# Reading a minibinder interface on a Neisseria DUF4189 protein

The binder covered a patch of β-strands, edged by loops and short helical stretches, on a DUF4189 domain-containing protein from Neisseria. This surface mixed aromatic and aliphatic side chains with threonines and glutamates. All structures and effects here were computed, and none rests on a binding measurement.

Target sequence: MPIPFLRARMKILPALFVSVLIPAAAASDTFGYLAFWENPDRPEVVTVTKTTQEDADELAAKVELDAFCRAQDAKLDAGGKVRTGCQNVTALRNSCAAAAWPGARGLLKHNNVVVAGNMKFAPVAEEALAKCRLKYGEDADCQIETVFCTSSSAYGGGQPKAD

Starting binder, 86 residues: DEEEFQQQFARYYFQLYRAFRQLRRLRAAGADDDEIKYAASDVEEYHEKLEQLLNHEYSSAHYYFLFGFYKKYYNPDFREIFDFDQ

The two are predicted to dock like this:
């Protein structure tokens, strides 16, 4: 590990913690967003669901979300800075999310979608369905819209191994 | 390795699943041709990634097992991509 050479002395702190670092090589946090875009002037038009690319740092995830929202908001007016259709934005760090919605009750909307979060992949879809059924009832025909994890490696969490 | 395969399969499965649902909603809503074309290209992109993953010679037992795990999220609109269940 290179050592800063400013005062040349002392740092002598055996590395360790920095560092914590070397063992923390697994440790880069991953960030992401789950968002729903709607044209507020046309409520009958379809909601667009956005998830960001896996394995992003905080800035990359935010840049991706902002770019998506700007591109969609251009449909509302020039530039999109005054108005945004991006709603129900969920910020994620080192975790997974699932979105469910009541399919029997009409179109997916930002205000009828239910989001569940979990650090692990395997349970998150069922948690979203359970929350959706609790909110809307068993006859709502709750369905998964998407499952998203900030880390690509998280998608195996809790999944049974194949032989 | 098997763990990496399962991770990438799950990732691409839900990306494809979401993209396909979006395409079907846009078509049903009568969205303009550019929106439909863009959504269709997303479906094609994720479908190709999933097919490339499966073409890396993973056994049919792995494939069948994974679809058994995910079939509870399989809906009628999605079956034309995964013709195993209704």
């Amino acid at each position: 590990m290179p050592i800063p050479f400013l005062r040349a002395r002392m740092k002598i702190l055996p590395a360790l913690f920095v560092s914590v670092l070397i063992p923390a090589a697994a440790a880069s946090d991953t960030f992401g967003y789950l968002a729903f875009w709607e044209n507020p002037d046309r409520p009958e038009v379809v909601t667009v669901t956005k998830t960001t690319q896996e394995d992003a740092d905080e800035l990359a995830a935010k840049v991706e979300l902002d770019a998506f929202c700007r591109a969609q908001d251009a449909k509302l007016d020039a530039g999109g800075k005054v108005r945004t259709g991006c709603q129900n934005v969920t910020a994620l760090r080192n975790s997974c999310a699932a979105a469910a919605w009541p399919g029997a009750r009409g179109l997916l909307k930002h205000n009828n979608v239910v989001v569940a979060g979990n650090m692990k992949f395997a349970p998150v879809a069922e948690e979203a369905l359970a929350k959706c059924r609790l909110k809307y009832g068993e006859d709502a025909d709750c369905q998964i819209e998407t499952v998203f994890c900030t880390s690509s490696s998280a998608y195996g969490g809790g999944q049974p191994k194949a032989d | 390795d098997e763990e990496e395969f399962q991770q990438q399969f799950a990732r691409y499965y839900f990306q494809l699943y979401r993209a396909f649902r979006q395409l079907r909603r846009l078509r049903a809503a009568g969205a303009d041709d550019d929106e439909i074309k863009y959504a269709a290209s997303d479906v094609e992109e994720y479908h190709e990634k999933l097919e490339q993953l499966l073409n890396h010679e993973y056994s049919s037992a792995h494939y069948y097992f994974l679809f058994g795990f995910y079939k509870k999220y399989y809906n009628p609109d999605f079956r034309e991509i995964f013709d195993f269940d209704q």

The binder's first helix supplied most of the starting contacts, with others from its second and third. Each mutant was compared with the template, the best design up to that point. Swaps always refer to binder residues.

## 1. E2K/A29S

E2K/A29S gave a large predicted loss. Both sites lay in helix 1, where E2 had no persistent contact and A29 only grazed target V46. The mutant could not be placed reliably on the target, and such sparse original contacts did not explain why.

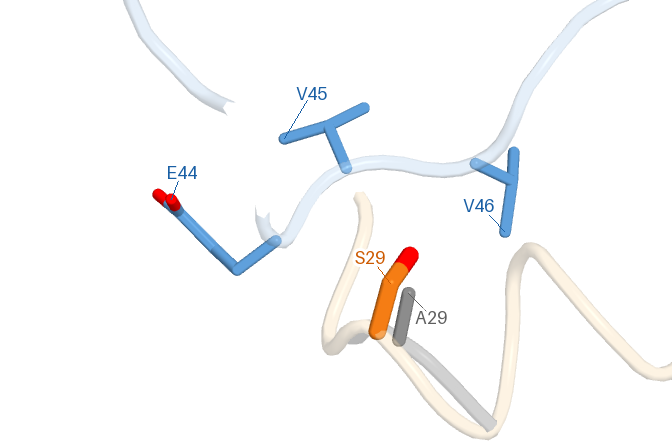
A29S near target E44, V45 and V46, with the old side chain gray, the new one orange and target residues blue. Only one of the repeated predictions is pictured each time, with dashes for its possible hydrogen bonds; the text counts only contacts that most of the models share.

## 2. R21M/Y70M

R21M/Y70M was predicted to improve binding greatly and became the template. In helix 1, R21 had rested on target W101, hydrogen-bonded to Q143 and formed a salt bridge with E145. In helix 3, Y70 had lain against target F121. Neither methionine kept a lasting contact.

The binder shifted: its K72 hydrogen-bonded to the target's A122 backbone and its Y73 reached F121. Meanwhile, binder Y17 left target I144, and R18 lost its bond to the target's T49 backbone. Removing bulky groups may have allowed better overall seating, though neither swap could be credited alone.

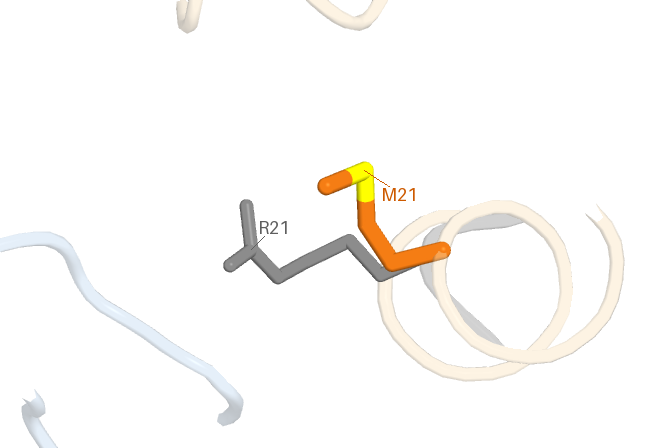
R21M, with the old binder overlaid on the new pose and no target residue near enough to draw.

## 3. R11H/A61L

The predicted effect of R11H/A61L was strongly negative. R11, in helix 1, had leaned on target E54, S152 and Y155 and paired its charge with E54. The shorter histidine retained only a hydrogen bond to E54, suggesting that reach mattered. In helix 3, L61 gained a contact with target A162, but the shifted binder lost other interactions with S153 and F121.

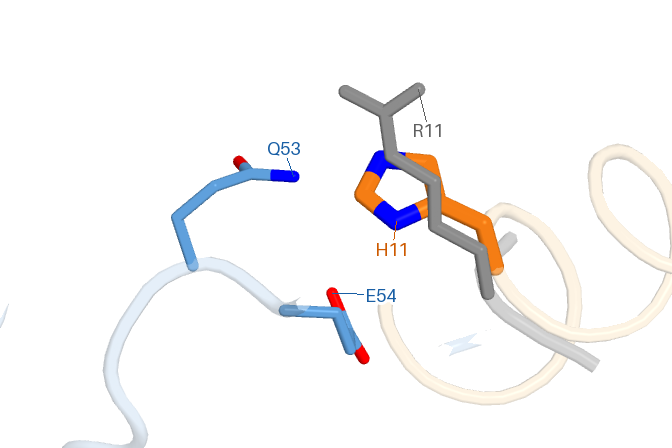
R11H beside target Q53 and E54, with the old binder overlaid on the new pose.

## 4. R25I/E57N

R25I/E57N was predicted to impair binding severely. R25, in helix 1, had touched target V46 and formed a salt bridge with E145, whereas loop residue E57 had no stable contact. No dependable pose emerged. Isoleucine cannot pair with a carboxylate, making R25I the likelier cause.

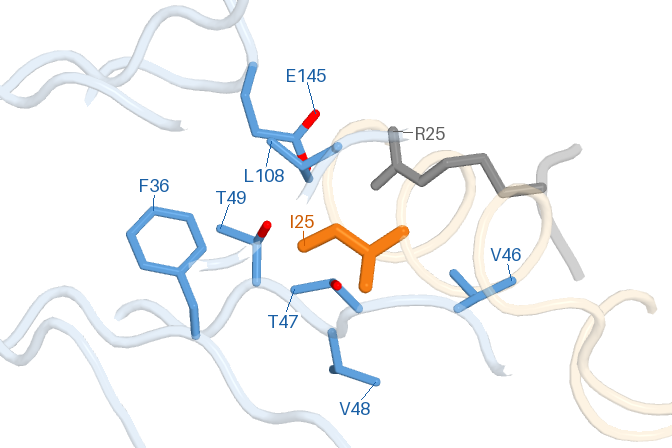
R25I modelled on the template's pose, near target V46, L108 and E145.

## 5. R25V/L26N

For R25V/L26N, the predicted loss was large. Both helix 1 residues had contacted target V46, and the mutant's placement was uncertain. Valine again removed the charge facing target E145, while asparagine put a polar amide where leucine had suited a nonpolar neighbor. Either could have contributed.

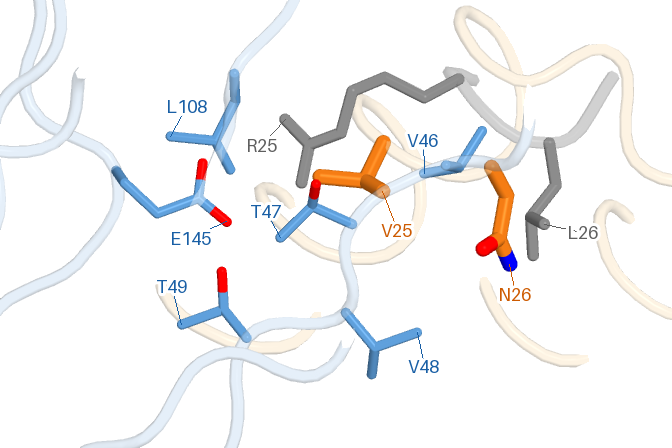
R25V/L26N modelled on the template's pose, near target V46, V48 and E145.

## 6. F14G/R18K

F14G/R18K had a sharply negative predicted effect. Midway along helix 1, F14 had nestled against target F121 and V147, and R18 against T49 and T146. The mutant found no convincing pose. Glycine removes the hydrophobic ring and destabilizes helices, which probably hurt and obscured whether lysine could replace arginine.

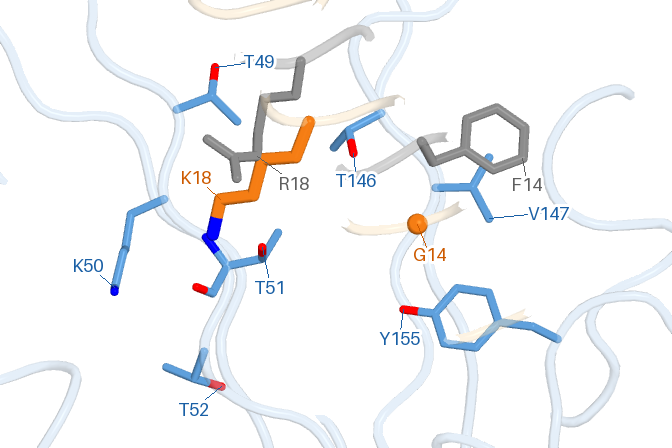
F14G/R18K modelled on the template's pose, near target T49, T146 and V147.

## 7. R18A/F78L

R18A/F78L brought a steep predicted loss. Alanine only brushed target E145 and T146, giving up arginine's packing against T49 and T146. Position 78, in helix 4, had no lasting contact in either form. The binder moved, and its Y17 regained a hydrogen bond to the target's I144 backbone, apparently too little to replace a long side chain lying across the strands.

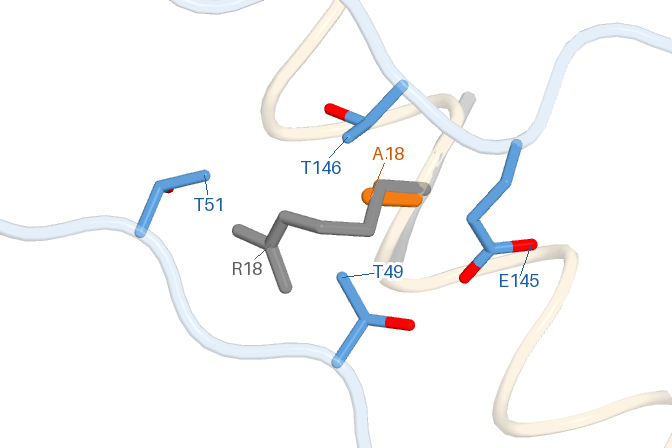
R18A with target T49, T51, E145 and T146.

## 8. R11M/Q15K

R11M/Q15K was predicted to improve binding, and both swaps were carried forward. Methionine gave up R11's salt bridge but preserved its packing on target E54, S152 and Y155. One helical turn away, K15 replaced glutamine's hydrogen bond to E54 with a salt bridge. The pose shifted, and binder Q22 left target V48. The pair plausibly divided the work, with methionine covering the surface and lysine supplying the charge.

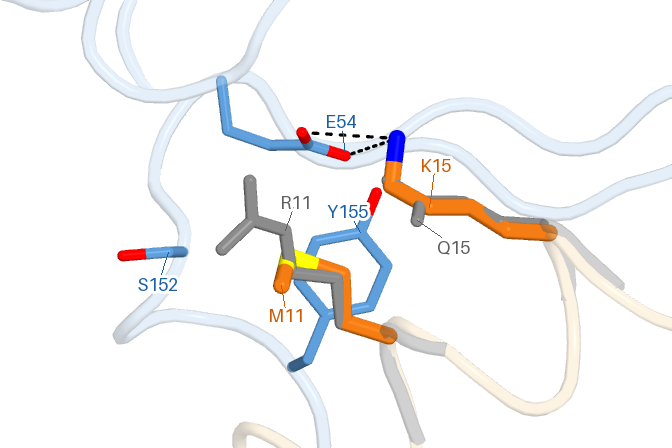
R11M/Q15K with target E54, S152 and Y155.

## 9. Q7E/R18E

Q7E/R18E was predicted to impair binding heavily. Early in helix 1, E7 still touched target S153 but lacked glutamine's hydrogen bond to its backbone. In this template, R18 had bonded to target T51 and the T49 backbone while resting on T49 and T146. As the binder shifted, E18 contacted target T49, K50 and T51, with hydrogen bonds to T51, but left T146. Adding negative charge to a helix facing target E54 and E145 may also have been costly.

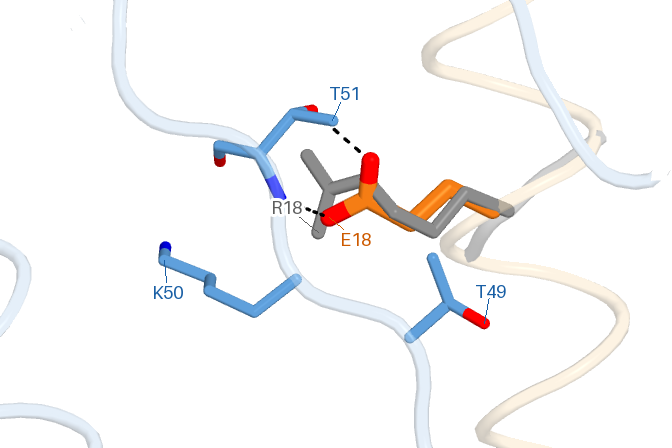
R18E beside target T49, K50 and T51, with the old binder overlaid on the new pose.

## 10. Q7S/Y17M

Q7S/Y17M left predicted binding about the same, so the template stayed. Serine lost the hydrogen bond to the target's S153 backbone but touched S153 and Y155. M17 kept tyrosine's contact with target E145 and added I144, while binder F14 gained contacts with T146. The extra packing may have offset the missing bond.

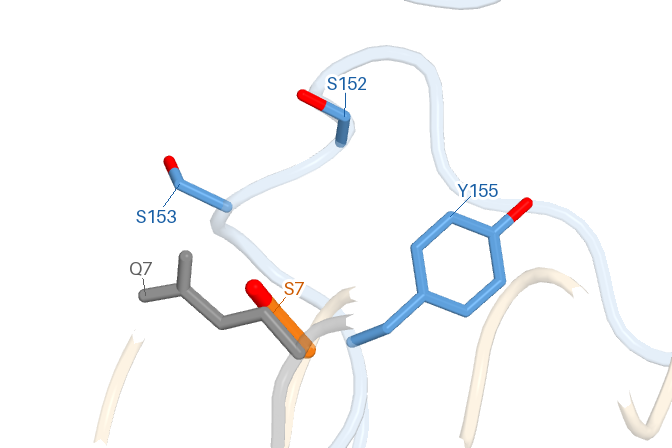
Q7S with target S152, S153 and Y155.

## 11. M11L/F14G

A large predicted loss followed M11L/F14G. M11 had covered target E54, S152 and Y155, and F14 had met F121 and V147. As in the earlier mutant containing F14G, no reliable pose remained. That repetition implicated the loss of the ring and left leucine's own effect unresolved.

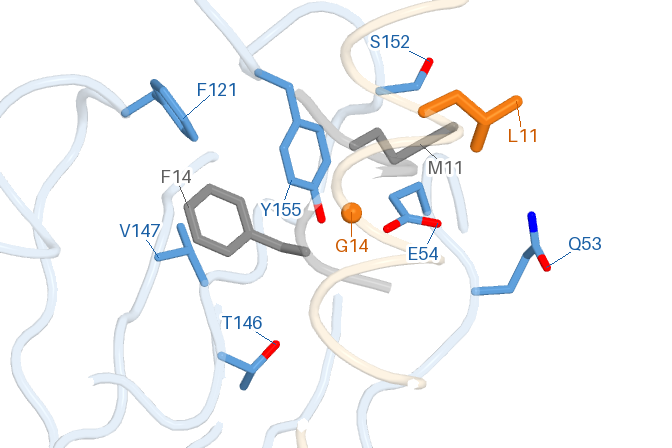
M11L/F14G modelled on the template's pose, near target E54, F121, V147 and Y155.

## 12. E35R/Y73R

The predicted effect of E35R/Y73R was roughly neutral, and neither swap was kept. In helix 2, E35's salt bridge with target K75 gave way to neighboring like charges. In helix 3, R73 traded tyrosine's packing on target F121 and A125 for a hydrogen bond to the A122 backbone, which binder K72 relinquished. The shift also brought new bonds from binder Q6 to the target's P160 backbone and from R18 to target T146, perhaps compensating.

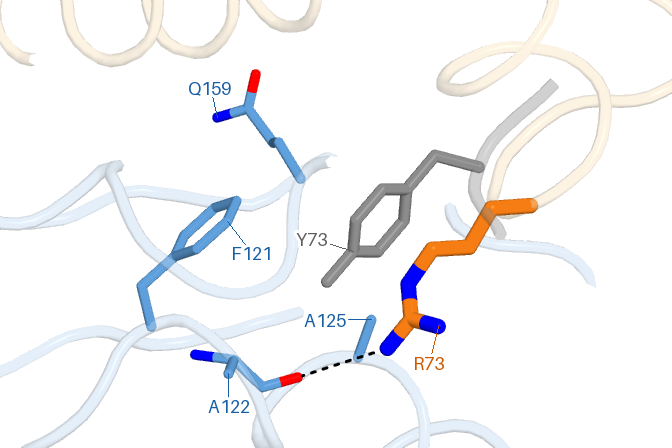
Y73R with target F121, A122, A125 and Q159.

## 13. K15E/Y73F

K15E/Y73F was predicted to impair binding greatly. The template's K15 had paired with target E54, and its Y73 had rested on F121 and A125. The mutant had no trustworthy pose. Phenylalanine retains the ring, and position 73 had accepted arginine in the previous mutant, so repulsion between binder E15 and target E54 was the more plausible cause.

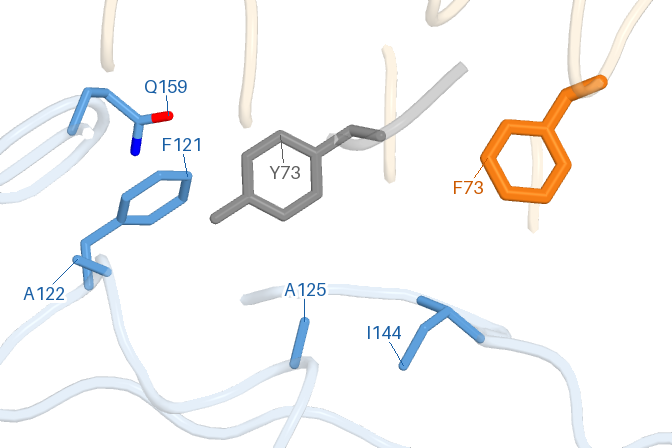
Y73F modelled on the template's pose, near target F121, A122 and A125.

## 14. Q7L/F69Y

With Q7L/F69Y came a large predicted loss. Leucine touched target S153 without glutamine's hydrogen bond. In helix 3, F69 had only skimmed target F121 and Q159, whereas Y69 lay against F121 and A122 and bonded to the A122 backbone. The binder shifted and its K72 lost that partner. Both missing bonds had been lost in neutral mutants too, so the contacts did not account for the drop.

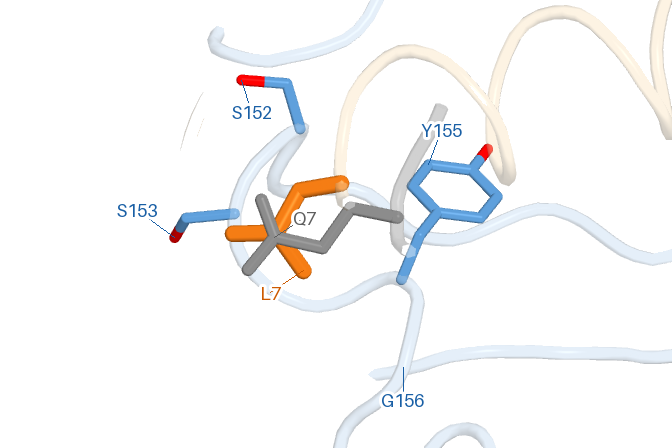
Q7L with target S152, S153, Y155 and G156.

## 15. Q6P/Y64I

Q6P/Y64I produced essentially no predicted change and was not adopted. Near the start of helix 1, proline grazed target Y155 and G156 just as glutamine had. In helix 3, I64 settled against target P160 and A162, where tyrosine had scarcely reached A162. Binder Q7 exchanged its bond to target S153 for contact with Y155. These edge positions appeared tolerant.

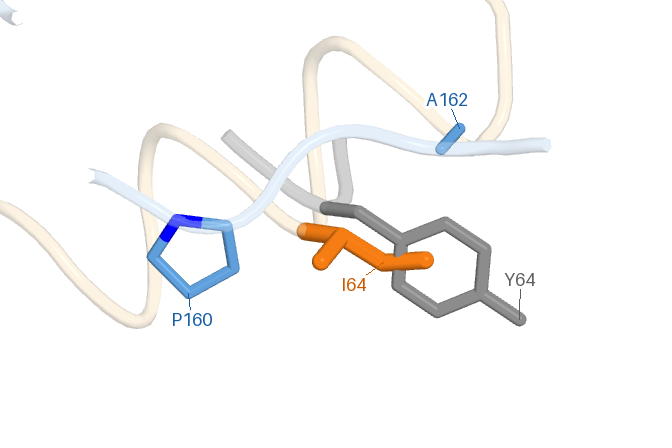
Y64I with target P160 and A162.

## 16. A10P/M11F

For A10P/M11F, the predicted effect was strongly negative. A10 had fitted against target F121 and Y155, beside M11's contacts with E54, S152 and Y155. The mutant could not be positioned with confidence. Proline this far into helix 1 could distort it, and a rigid phenylalanine might crowd the space that methionine had occupied.

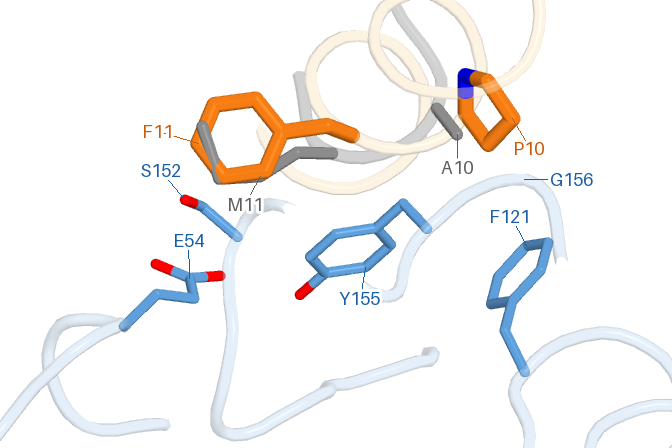
A10P/M11F modelled on the template's pose, near target E54, F121, S152 and Y155.

## The resulting design

The best design was mutant 8, carrying R11M/Q15K/R21M/Y70M. It had a confidently modelled interface and a large predicted gain over the start.

Final binder: DEEEFQQQFAMYYFKLYRAFMQLRRLRAAGADDDEIKYAASDVEEYHEKLEQLLNHEYSSAHYYFLFGFMKKYYNPDFREIFDFDQ

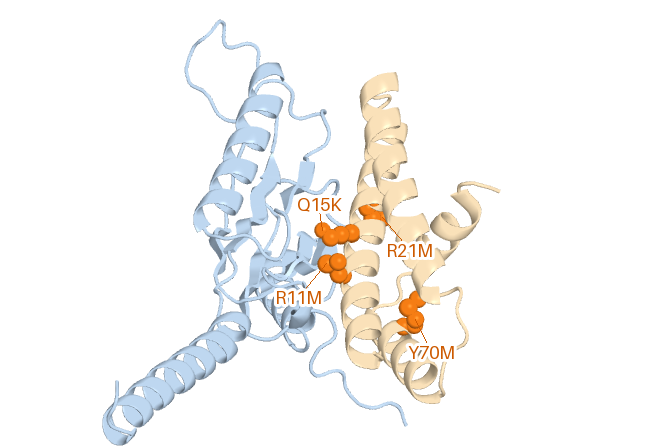
The final complex, with the target pale blue, the binder pale orange and side chains differing from the start as orange spheres.

## What this target wants

Because swaps came in pairs, preferences at single positions remained inferences. The predictions favored an intact helix 1 with small A10, flexible M11 and aromatic F14 covering the target's F121, V147 and Y155. They also favored positive charges facing the target's glutamates, K15 at E54 and R25 at E145. Long, hydrogen-bonding R18 lay across target T49, T51 and T146, and nonpolar L26 met V46.

Methionines at binder positions 21 and 70 were favored together, despite making no lasting contact. Binder positions 6, 7, 17, 35, 64 and 73 each accepted a replacement in at least one pairing.

The predictions argued against glycine or proline in the middle of helix 1, acidic residues at 15 or 18, and shorter side chains at 18 or 25. New contacts at the edges did not reliably help, and were best judged by how the whole binder then sat on the target.